Our target was the IFNe4 protein from Acipenseroidei, represented by this sequence: MSLHSLWVSCCIALLCCQFSLGCKWIQNGQYKFKSKMTLNLLKQMGGELVMNSTVPFRYTVPPHSQKWDDILVLYEAHNQIGKLYIRNLDNLTSVSWNREHLEMFQSAVHRQSVELGKCVEDAVQEEMTISGDMGLQGNTTKRMKRYFKKLEAYLKSKNYTANAWETIRTQIWTFVIQLDLLAAANRRFTE

The starting design was a minibinder of 64 residues: MKGLSPDQIDDIFIGLYDIAFNFDMNARESGKYSDEELKEIEKFADDAIDAIAIEWKKEYYGNF

Here is the predicted structure of the unmutated complex.
Amino acid sequence: MSLHSLWVSCCIALLCCQFSLGCKWIQNGQYKFKSKMTLNLLKQMGGELVMNSTVPFRYTVPPHSQKWDDILVLYEAHNQIGKLYIRNLDNLTSVSWNREHLEMFQSAVHRQSVELGKCVEDAVQEEMTISGDMGLQGNTTKRMKRYFKKLEAYLKSKNYTANAWETIRTQIWTFVIQLDLLAAANRRFTE
Amino acid sequence: MKGLSPDQIDDIFIGLYDIAFNFDMNARESGKYSDEELKEIEKFADDAIDAIAIEWKKEYYGNF
Repeated sequence: MSLHSLWVSCCIALLCCQFSLGCKWIQNGQYKFKSKMTLNLLKQMGGELVMNSTVPFRYTVPPHSQKWDDILVLYEAHNQIGKLYIRNLDNLTSVSWNREHLEMFQSAVHRQSVELGKCVEDAVQEEMTISGDMGLQGNTTKRMKRYFKKLEAYLKSKNYTANAWETIRTQIWTFVIQLDLLAAANRRFTE
Repeated sequence: MKGLSPDQIDDIFIGLYDIAFNFDMNARESGKYSDEELKEIEKFADDAIDAIAIEWKKEYYGNF
């Protein structure tokens, strides 16, 4: 084997290793652990979830999403969940939620956003190195922001009543489960 | 064959996840199981969730 062929083989192996690593926060199980905490806190902070009360719209993962797009969805979703609750903190007077559990829920969501943000930074740098196409990143962010604008508009249209907030809590719970499905699917190749 | 809408497919898989999650959490909160039994229950639930997620992704990507 010539030195040139050996060098090329080493470069290919390094590229394959780089692609197989993925998001460490997801691959090492910490995303799942923190998400279980998020779900438990979301259930515990209020009464029973109103499973038959939902908003008339959903976030849908685009068909043919790539692993990079999945990570961006997870990141932006947690960022937007955090913003929803922080921006409307003064409008939570109608619910009897446990405030300690609410604060722990917000902290868990923030931690997910921070750690997923590190993965997004790594993916952006890798994409720029291999390809210059950043178009999907912009579309994912816009679609997620639009979804959360609709959730906030729903709350406003119902004057932030306890029932409206309980509907949102249930919607966020089902949405976090949907995100967990996406994260688990993202892990499958490295087990 | 599934003739379901994407939203109906999502509802099914969200429901399956919900069952697996609550199986693990209810066992943990019950106080009835040893630490070793809880680990086995958690592994079973985690394996179920992983299988659910794989089938969910196939429905989105394998059929489109």

The site lay mostly on the target's helices. Leu39, Trp173, Ile177, Leu181, Leu182, Ala184 and Ala185 offered a nonpolar surface, accompanied by the positive charges of Lys32, Lys36, Arg187 and Arg188, while a target loop supplied Arg58, Thr60, Val61, Pro62 and Pro63. The binder laid two helices across this site. All the structures and binding outcomes here came from computation, and none was measured. Each candidate was built from, and compared with, the best design up to that point, which I call the template.

The first candidate combined Asp11Tyr and Phe21Tyr, and predicted affinity was essentially unchanged. Both positions sat on the binder's first helix. Asp11 had formed a salt bridge with the target's Arg58, whereas the tyrosine found no lasting partner. Phe21 had rested against target Lys36 and Leu39; Tyr21 kept Leu39, reached Trp173 and hydrogen-bonded to the backbone of Asn40. Gains and losses may have cancelled, and the starting design remained the template.

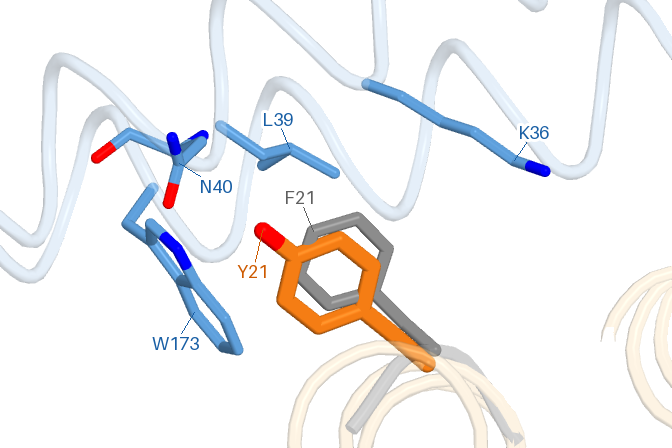
Phe21Tyr is shown with the old side chain in gray, the new one in orange, and target Lys36, Leu39, Asn40 and Trp173 in blue. In every panel, a dashed line is a polar contact in that particular model; a bond that most other predictions lack is treated as absent in the text.

On the second helix, Ala53Val with Ile54Asp was predicted to weaken binding greatly. Ala53 had nestled against the target's Leu181, Ala184 and Ala185, and Ile54 had lain along target Arg188. The candidate could not be placed reliably, so any explanation rests on those old contacts. A branched valine may have crowded a space suited to a methyl group, or aspartate may have been a poor substitute for isoleucine's hydrocarbon surface.

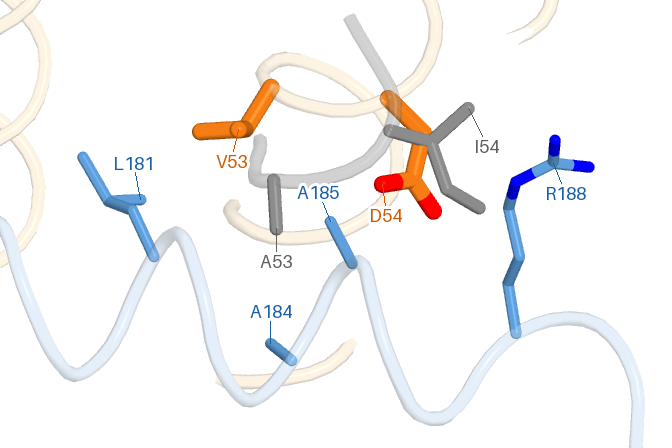
Ala53Val and Ile54Asp are laid onto the earlier pose, beside target Leu181, Ala184, Ala185 and Arg188.

Next came Asp46Leu with Phe64Val, and predicted affinity fell sharply. Asp46, on the second helix, had paired with the target's Lys32 and Lys36, while Phe64, at the binder's end, had made a backbone hydrogen bond to target His64. No trustworthy pose emerged. Valine retains a backbone but leucine cannot form salt bridges, so the lost charge seems the likelier cause, although the changes were not separated.

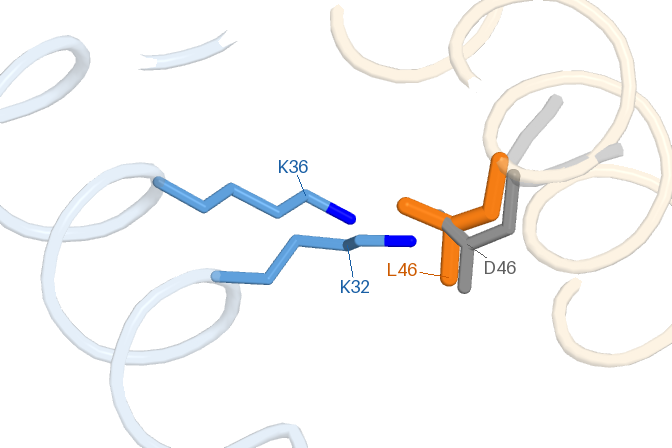
Asp46Leu appears with the target's Lys32 and Lys36.

The candidate carrying Ile14Arg and Tyr61Arg was inferior by the score. On the first helix, Ile14 had touched target Thr174, Ile177 and Gln178, and arginine let go of Gln178. Near the end of the second helix, Tyr61 had covered target Pro63, His64 and Ser65, whereas arginine only grazed Pro63. New polar contacts elsewhere, including a salt bridge from binder Asp10 to target Arg58, apparently did not repay the lost packing.

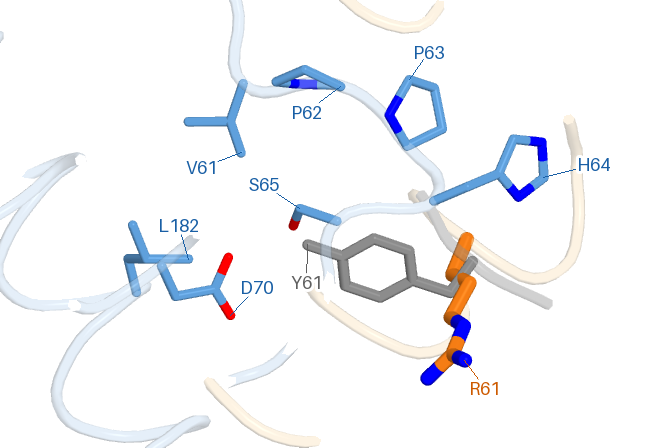
Tyr61Arg is shown with target residues including Val61, Pro63, His64 and Ser65.

Asp18Leu together with Asp46Phe was predicted to destabilize the complex severely. Asp18, on the first helix, had only brushed the target's Trp173 and Ile177, and without a dependable pose, what leucine did there was unknown. Phenylalanine removed the charge that had engaged target Lys32 and Lys36. That again cast suspicion on the loss of binder Asp46, without proving it responsible.

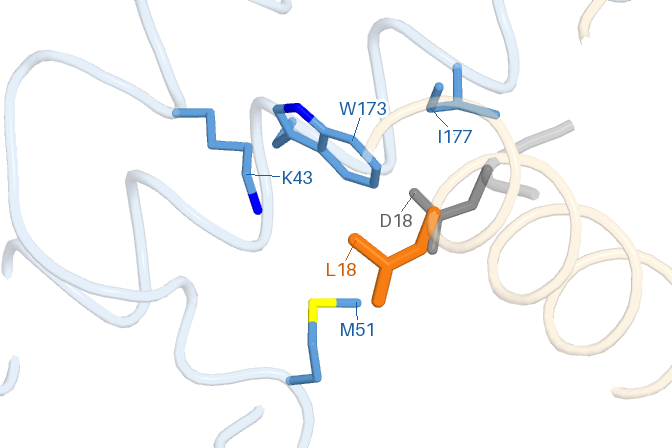
Asp18Leu is drawn among target Lys43, Met51, Trp173 and Ile177.

For Phe13Trp with Asn22Leu, both on the first helix, the predicted effect was strongly negative. Phe13 had made only glancing contact with the target's Leu181, and Asn22 had hydrogen-bonded to target Lys43. A leucine side chain cannot make that bond, and tryptophan may have been too bulky, but the binder's placement was too uncertain to tell which mattered.

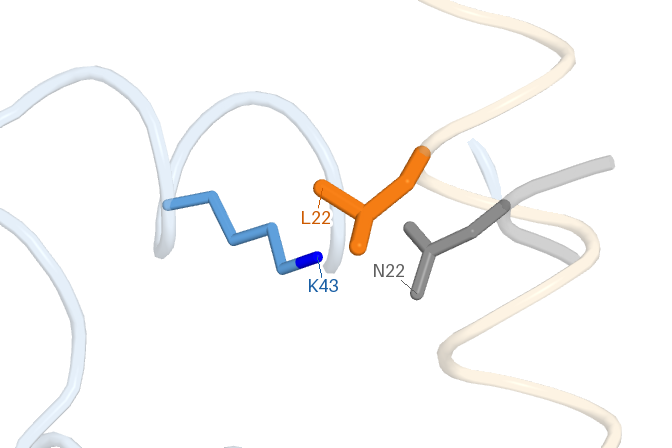
Asn22Leu is overlaid on the earlier pose next to target Lys43.

Ile52Phe and Trp56Ser, on the second helix, brought a steep fall in predicted affinity. Ile52 had scarcely met the target's Leu181, but Trp56 had spread its ring across target Val61, Leu181 and Leu182. This candidate also lacked a reliable pose. Small, polar serine probably left that hydrophobic patch uncovered, though the added phenylalanine could have contributed.

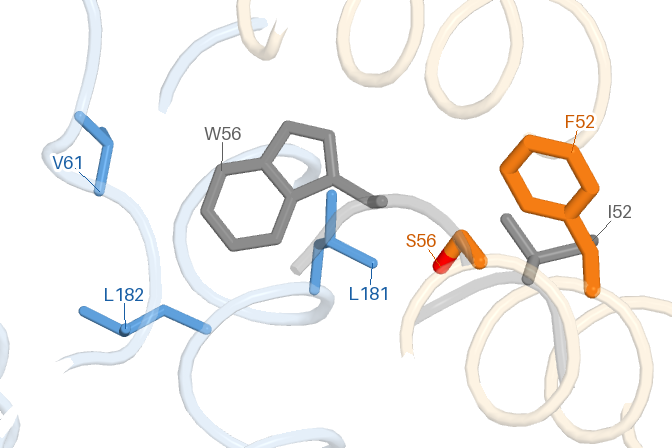
Trp56Ser and Ile52Phe are shown with target Val61, Leu181 and Leu182.

Further along that helix, Lys57Arg with Tyr60Met had a roughly neutral predicted effect. Lys57 had formed a salt bridge with target Asp70 and leaned on Ala185; arginine kept Ala185 and exchanged the bridge for packing against target Phe189. Tyr60 and its methionine replacement both merely skimmed the target's loop. The trade appeared about even, and neither change was kept.

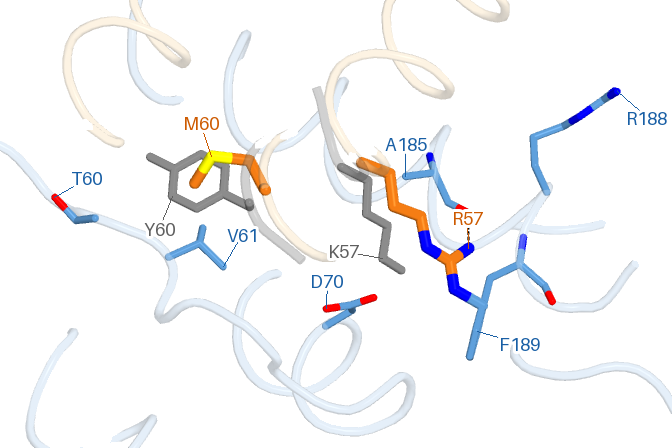
Lys57Arg and Tyr60Met appear with target residues including Thr60, Val61, Asp70, Ala185 and Phe189.

Back on the first helix, Tyr17Trp with Asp18Tyr was predicted to weaken binding. Tyr17 had fitted against the target's Leu39, Ile177, Asp180 and Leu181, with a hydrogen bond to Asp180. Tryptophan lost both that bond and Leu39, while Tyr18 settled against target Met51. Binder Asn22 also lost its bond to target Lys43, suggesting that the larger rings disturbed the surrounding fit.

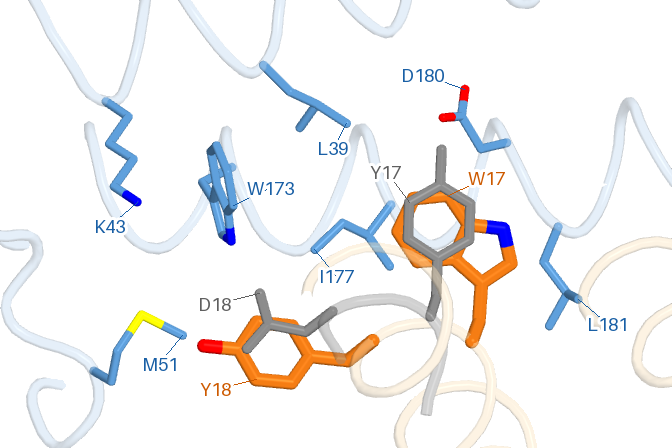
Tyr17Trp and Asp18Tyr are drawn with target residues including Leu39, Met51, Ile177, Asp180 and Leu181.

A candidate with Asp50Ala and Ala53Met was far inferior by the score. Asp50, on the second helix, had bridged to the target's Lys32 and Arg187, which alanine cannot do. Methionine put a long side chain where Ala53 had sat close against the target's helix. No convincing arrangement was found, and lost charge pairing, crowding or both could explain it.

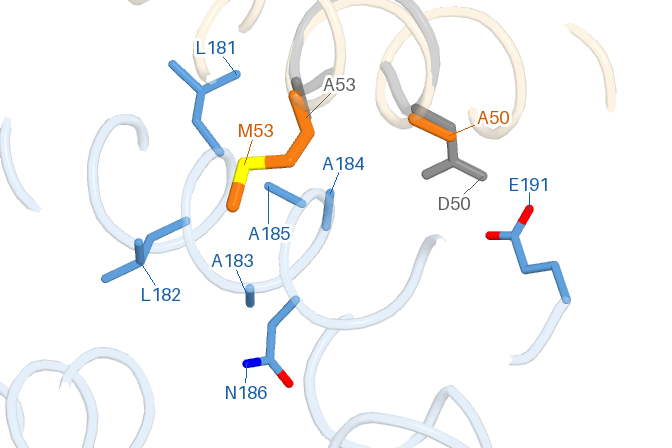
Ala53Met and Asp50Ala are placed on the earlier pose, near target residues including Leu181, Ala184 and Ala185.

With Tyr60Arg and Tyr61Phe, predicted affinity rose sharply. Where Tyr60 had hardly engaged the target's loop, Arg60 hydrogen-bonded to the backbone of target Val61. The binder's Phe61 lay against target Val61 and Pro63, in place of tyrosine's Pro63, His64 and Ser65. A long hydrogen-bond donor beside a nonpolar ring plausibly suited a loop offering both exposed backbone and hydrophobic side chains. Both changes entered the template.

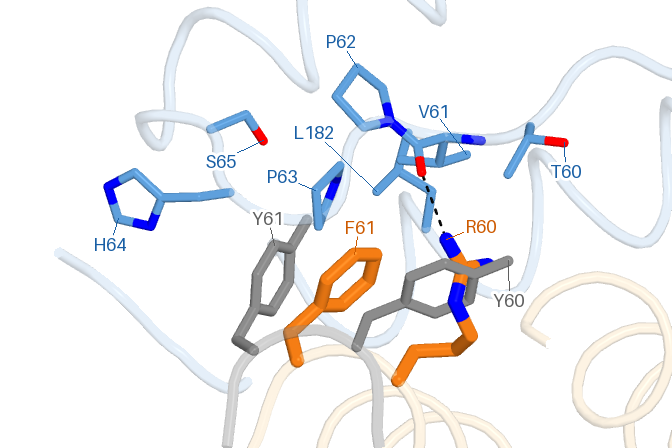
Tyr61Phe and Tyr60Arg are shown with target residues Thr60 through Ser65 and Leu182.

Against this new template, Asp50Ser with Arg60Met was predicted to destabilize the complex greatly. Ser50 gave up the salt bridge to target Lys32 and only just reached target Arg188. Met60 lost the bond to the backbone of target Val61 and held no steady contact, and binder Asp7 lost a hydrogen bond to target Thr60. These polar links probably mattered, though their individual shares were unresolved.

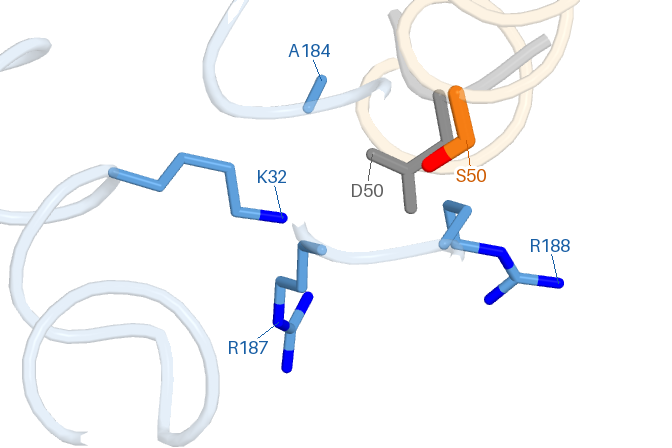
Asp50Ser appears beside target Lys32, Ala184, Arg187 and Arg188.

Asp7Val and Leu16Arg, on the first helix, were predicted to strengthen binding. Asp7 had rested on the target's Arg58 and made hydrogen bonds with it and with Thr60; valine kept only the packing. Neither leucine nor arginine at binder position 16 touched the target consistently. Elsewhere, binder Ile14 picked up target Gln178, and binder Phe61 picked up target Pro62. The contacts did not clearly explain the gain, but both changes were carried forward.

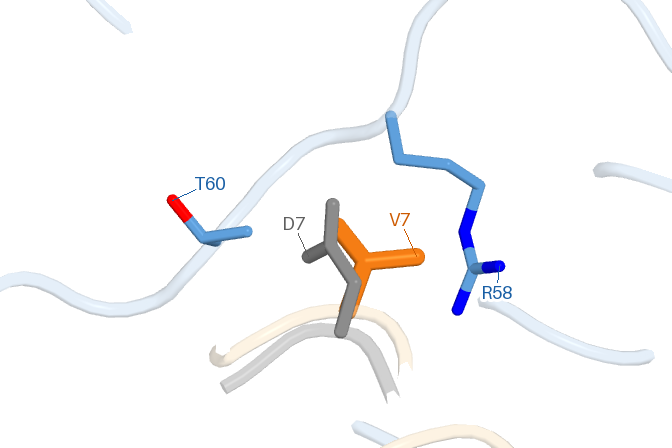
Asp7Val is drawn with the target's Arg58 and Thr60.

Adding Ser5Thr and Asp18Ile gave a candidate that was superior by the score. Position 5, in a binder loop, had no lasting target contact before or after. Asp18 had only grazed target Trp173, whereas isoleucine packed against both Trp173 and Ile177. Replacing a charge with hydrocarbon beside these nonpolar residues seems the likelier source of the gain, even though binder Ile14 lost target Thr174 and Gln178. This candidate became the template.

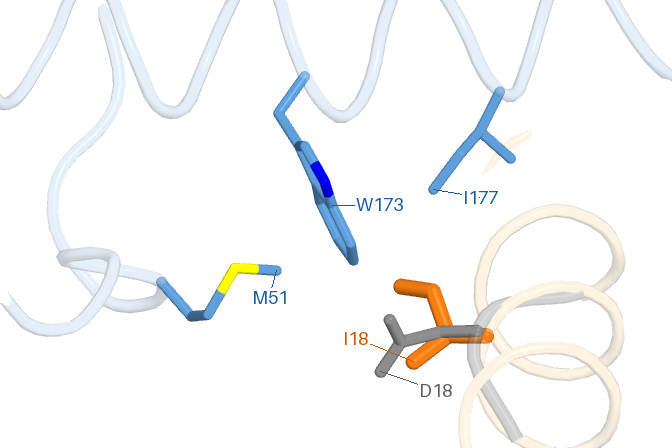
Asp18Ile is shown beside target Met51, Trp173 and Ile177.

The predicted effect of Val7Ala with Ile18Thr was negative. Alanine lost valine's packing on target Arg58 and merely brushed Thr60. Threonine, smaller and more polar than isoleucine, kept only faint contact with target Trp173 and Ile177. The result was consistent with a need for nonpolar bulk at one or both positions, and the template stood.

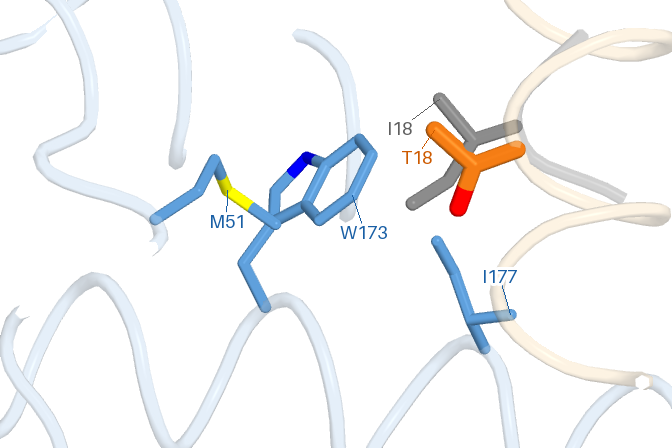
Ile18Thr appears with target Met51, Trp173 and Ile177.

Asp46Leu paired with Ala53Pro lowered predicted affinity. The binder adopted a different pose, in which Leu46 lay against the target's Leu181, Ala184, Ala185 and Arg188, whereas Asp46 had paired with target Lys36. Leucine thus took over the patch that Ala53 had occupied, and Pro53 had no stable contact. Proline tends to disrupt helices and may have encouraged the shift. Neither change was kept.

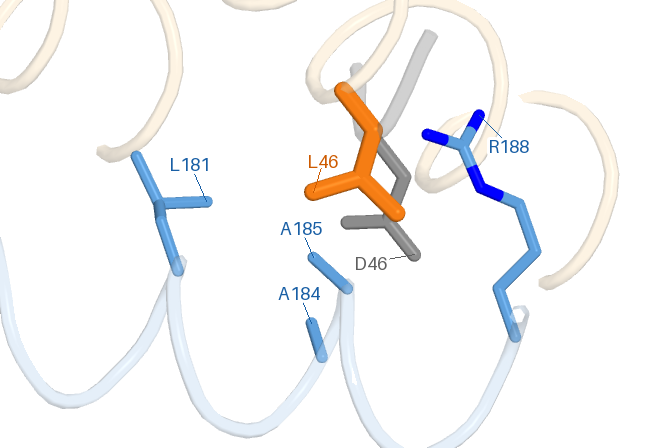
Asp46Leu is shown with the old binder laid onto the new pose, near target Leu181, Ala184, Ala185 and Arg188.

The best design overall, far superior to the start in predicted affinity, carried Ser5Thr, Asp7Val, Leu16Arg, Asp18Ile, Tyr60Arg and Tyr61Phe: MKGLTPVQIDDIFIGRYIIAFNFDMNARESGKYSDEELKEIEKFADDAIDAIAIEWKKERFGNF

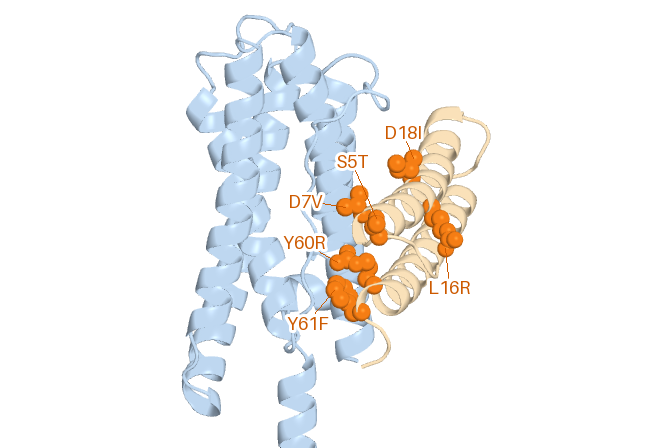
The whole final complex is shown with the target in pale blue, the binder in pale orange, and side chains that differ from the start as orange spheres.

So what did this target want from a binder? Because changes came in pairs, the preferences at single positions remain inferences. On the binder's first helix, the predictions favored nonpolar side chains: Val7 against target Arg58, Ile14 against target Ile177, and Ile18 against target Trp173 and Ile177. They also favored a ring at position 21 over target Leu39, and Tyr17 with its hydrogen bond to target Asp180.

On the second helix, they favored acidic Asp46 and Asp50 facing the target's lysines and arginines, a small Ala53 and a broad Trp56 around target Leu181, and Ile54 along target Arg188. At that helix's end, they favored the donor Arg60 and the nonpolar ring of Phe61 against the target's loop, the pair that brought the largest predicted gain. They went against candidates that removed those acids, put a larger residue or proline at position 53, shrank Trp56, enlarged both Tyr17 and its neighbor at 18, or placed charged side chains at the packing positions 14, 54 and 61.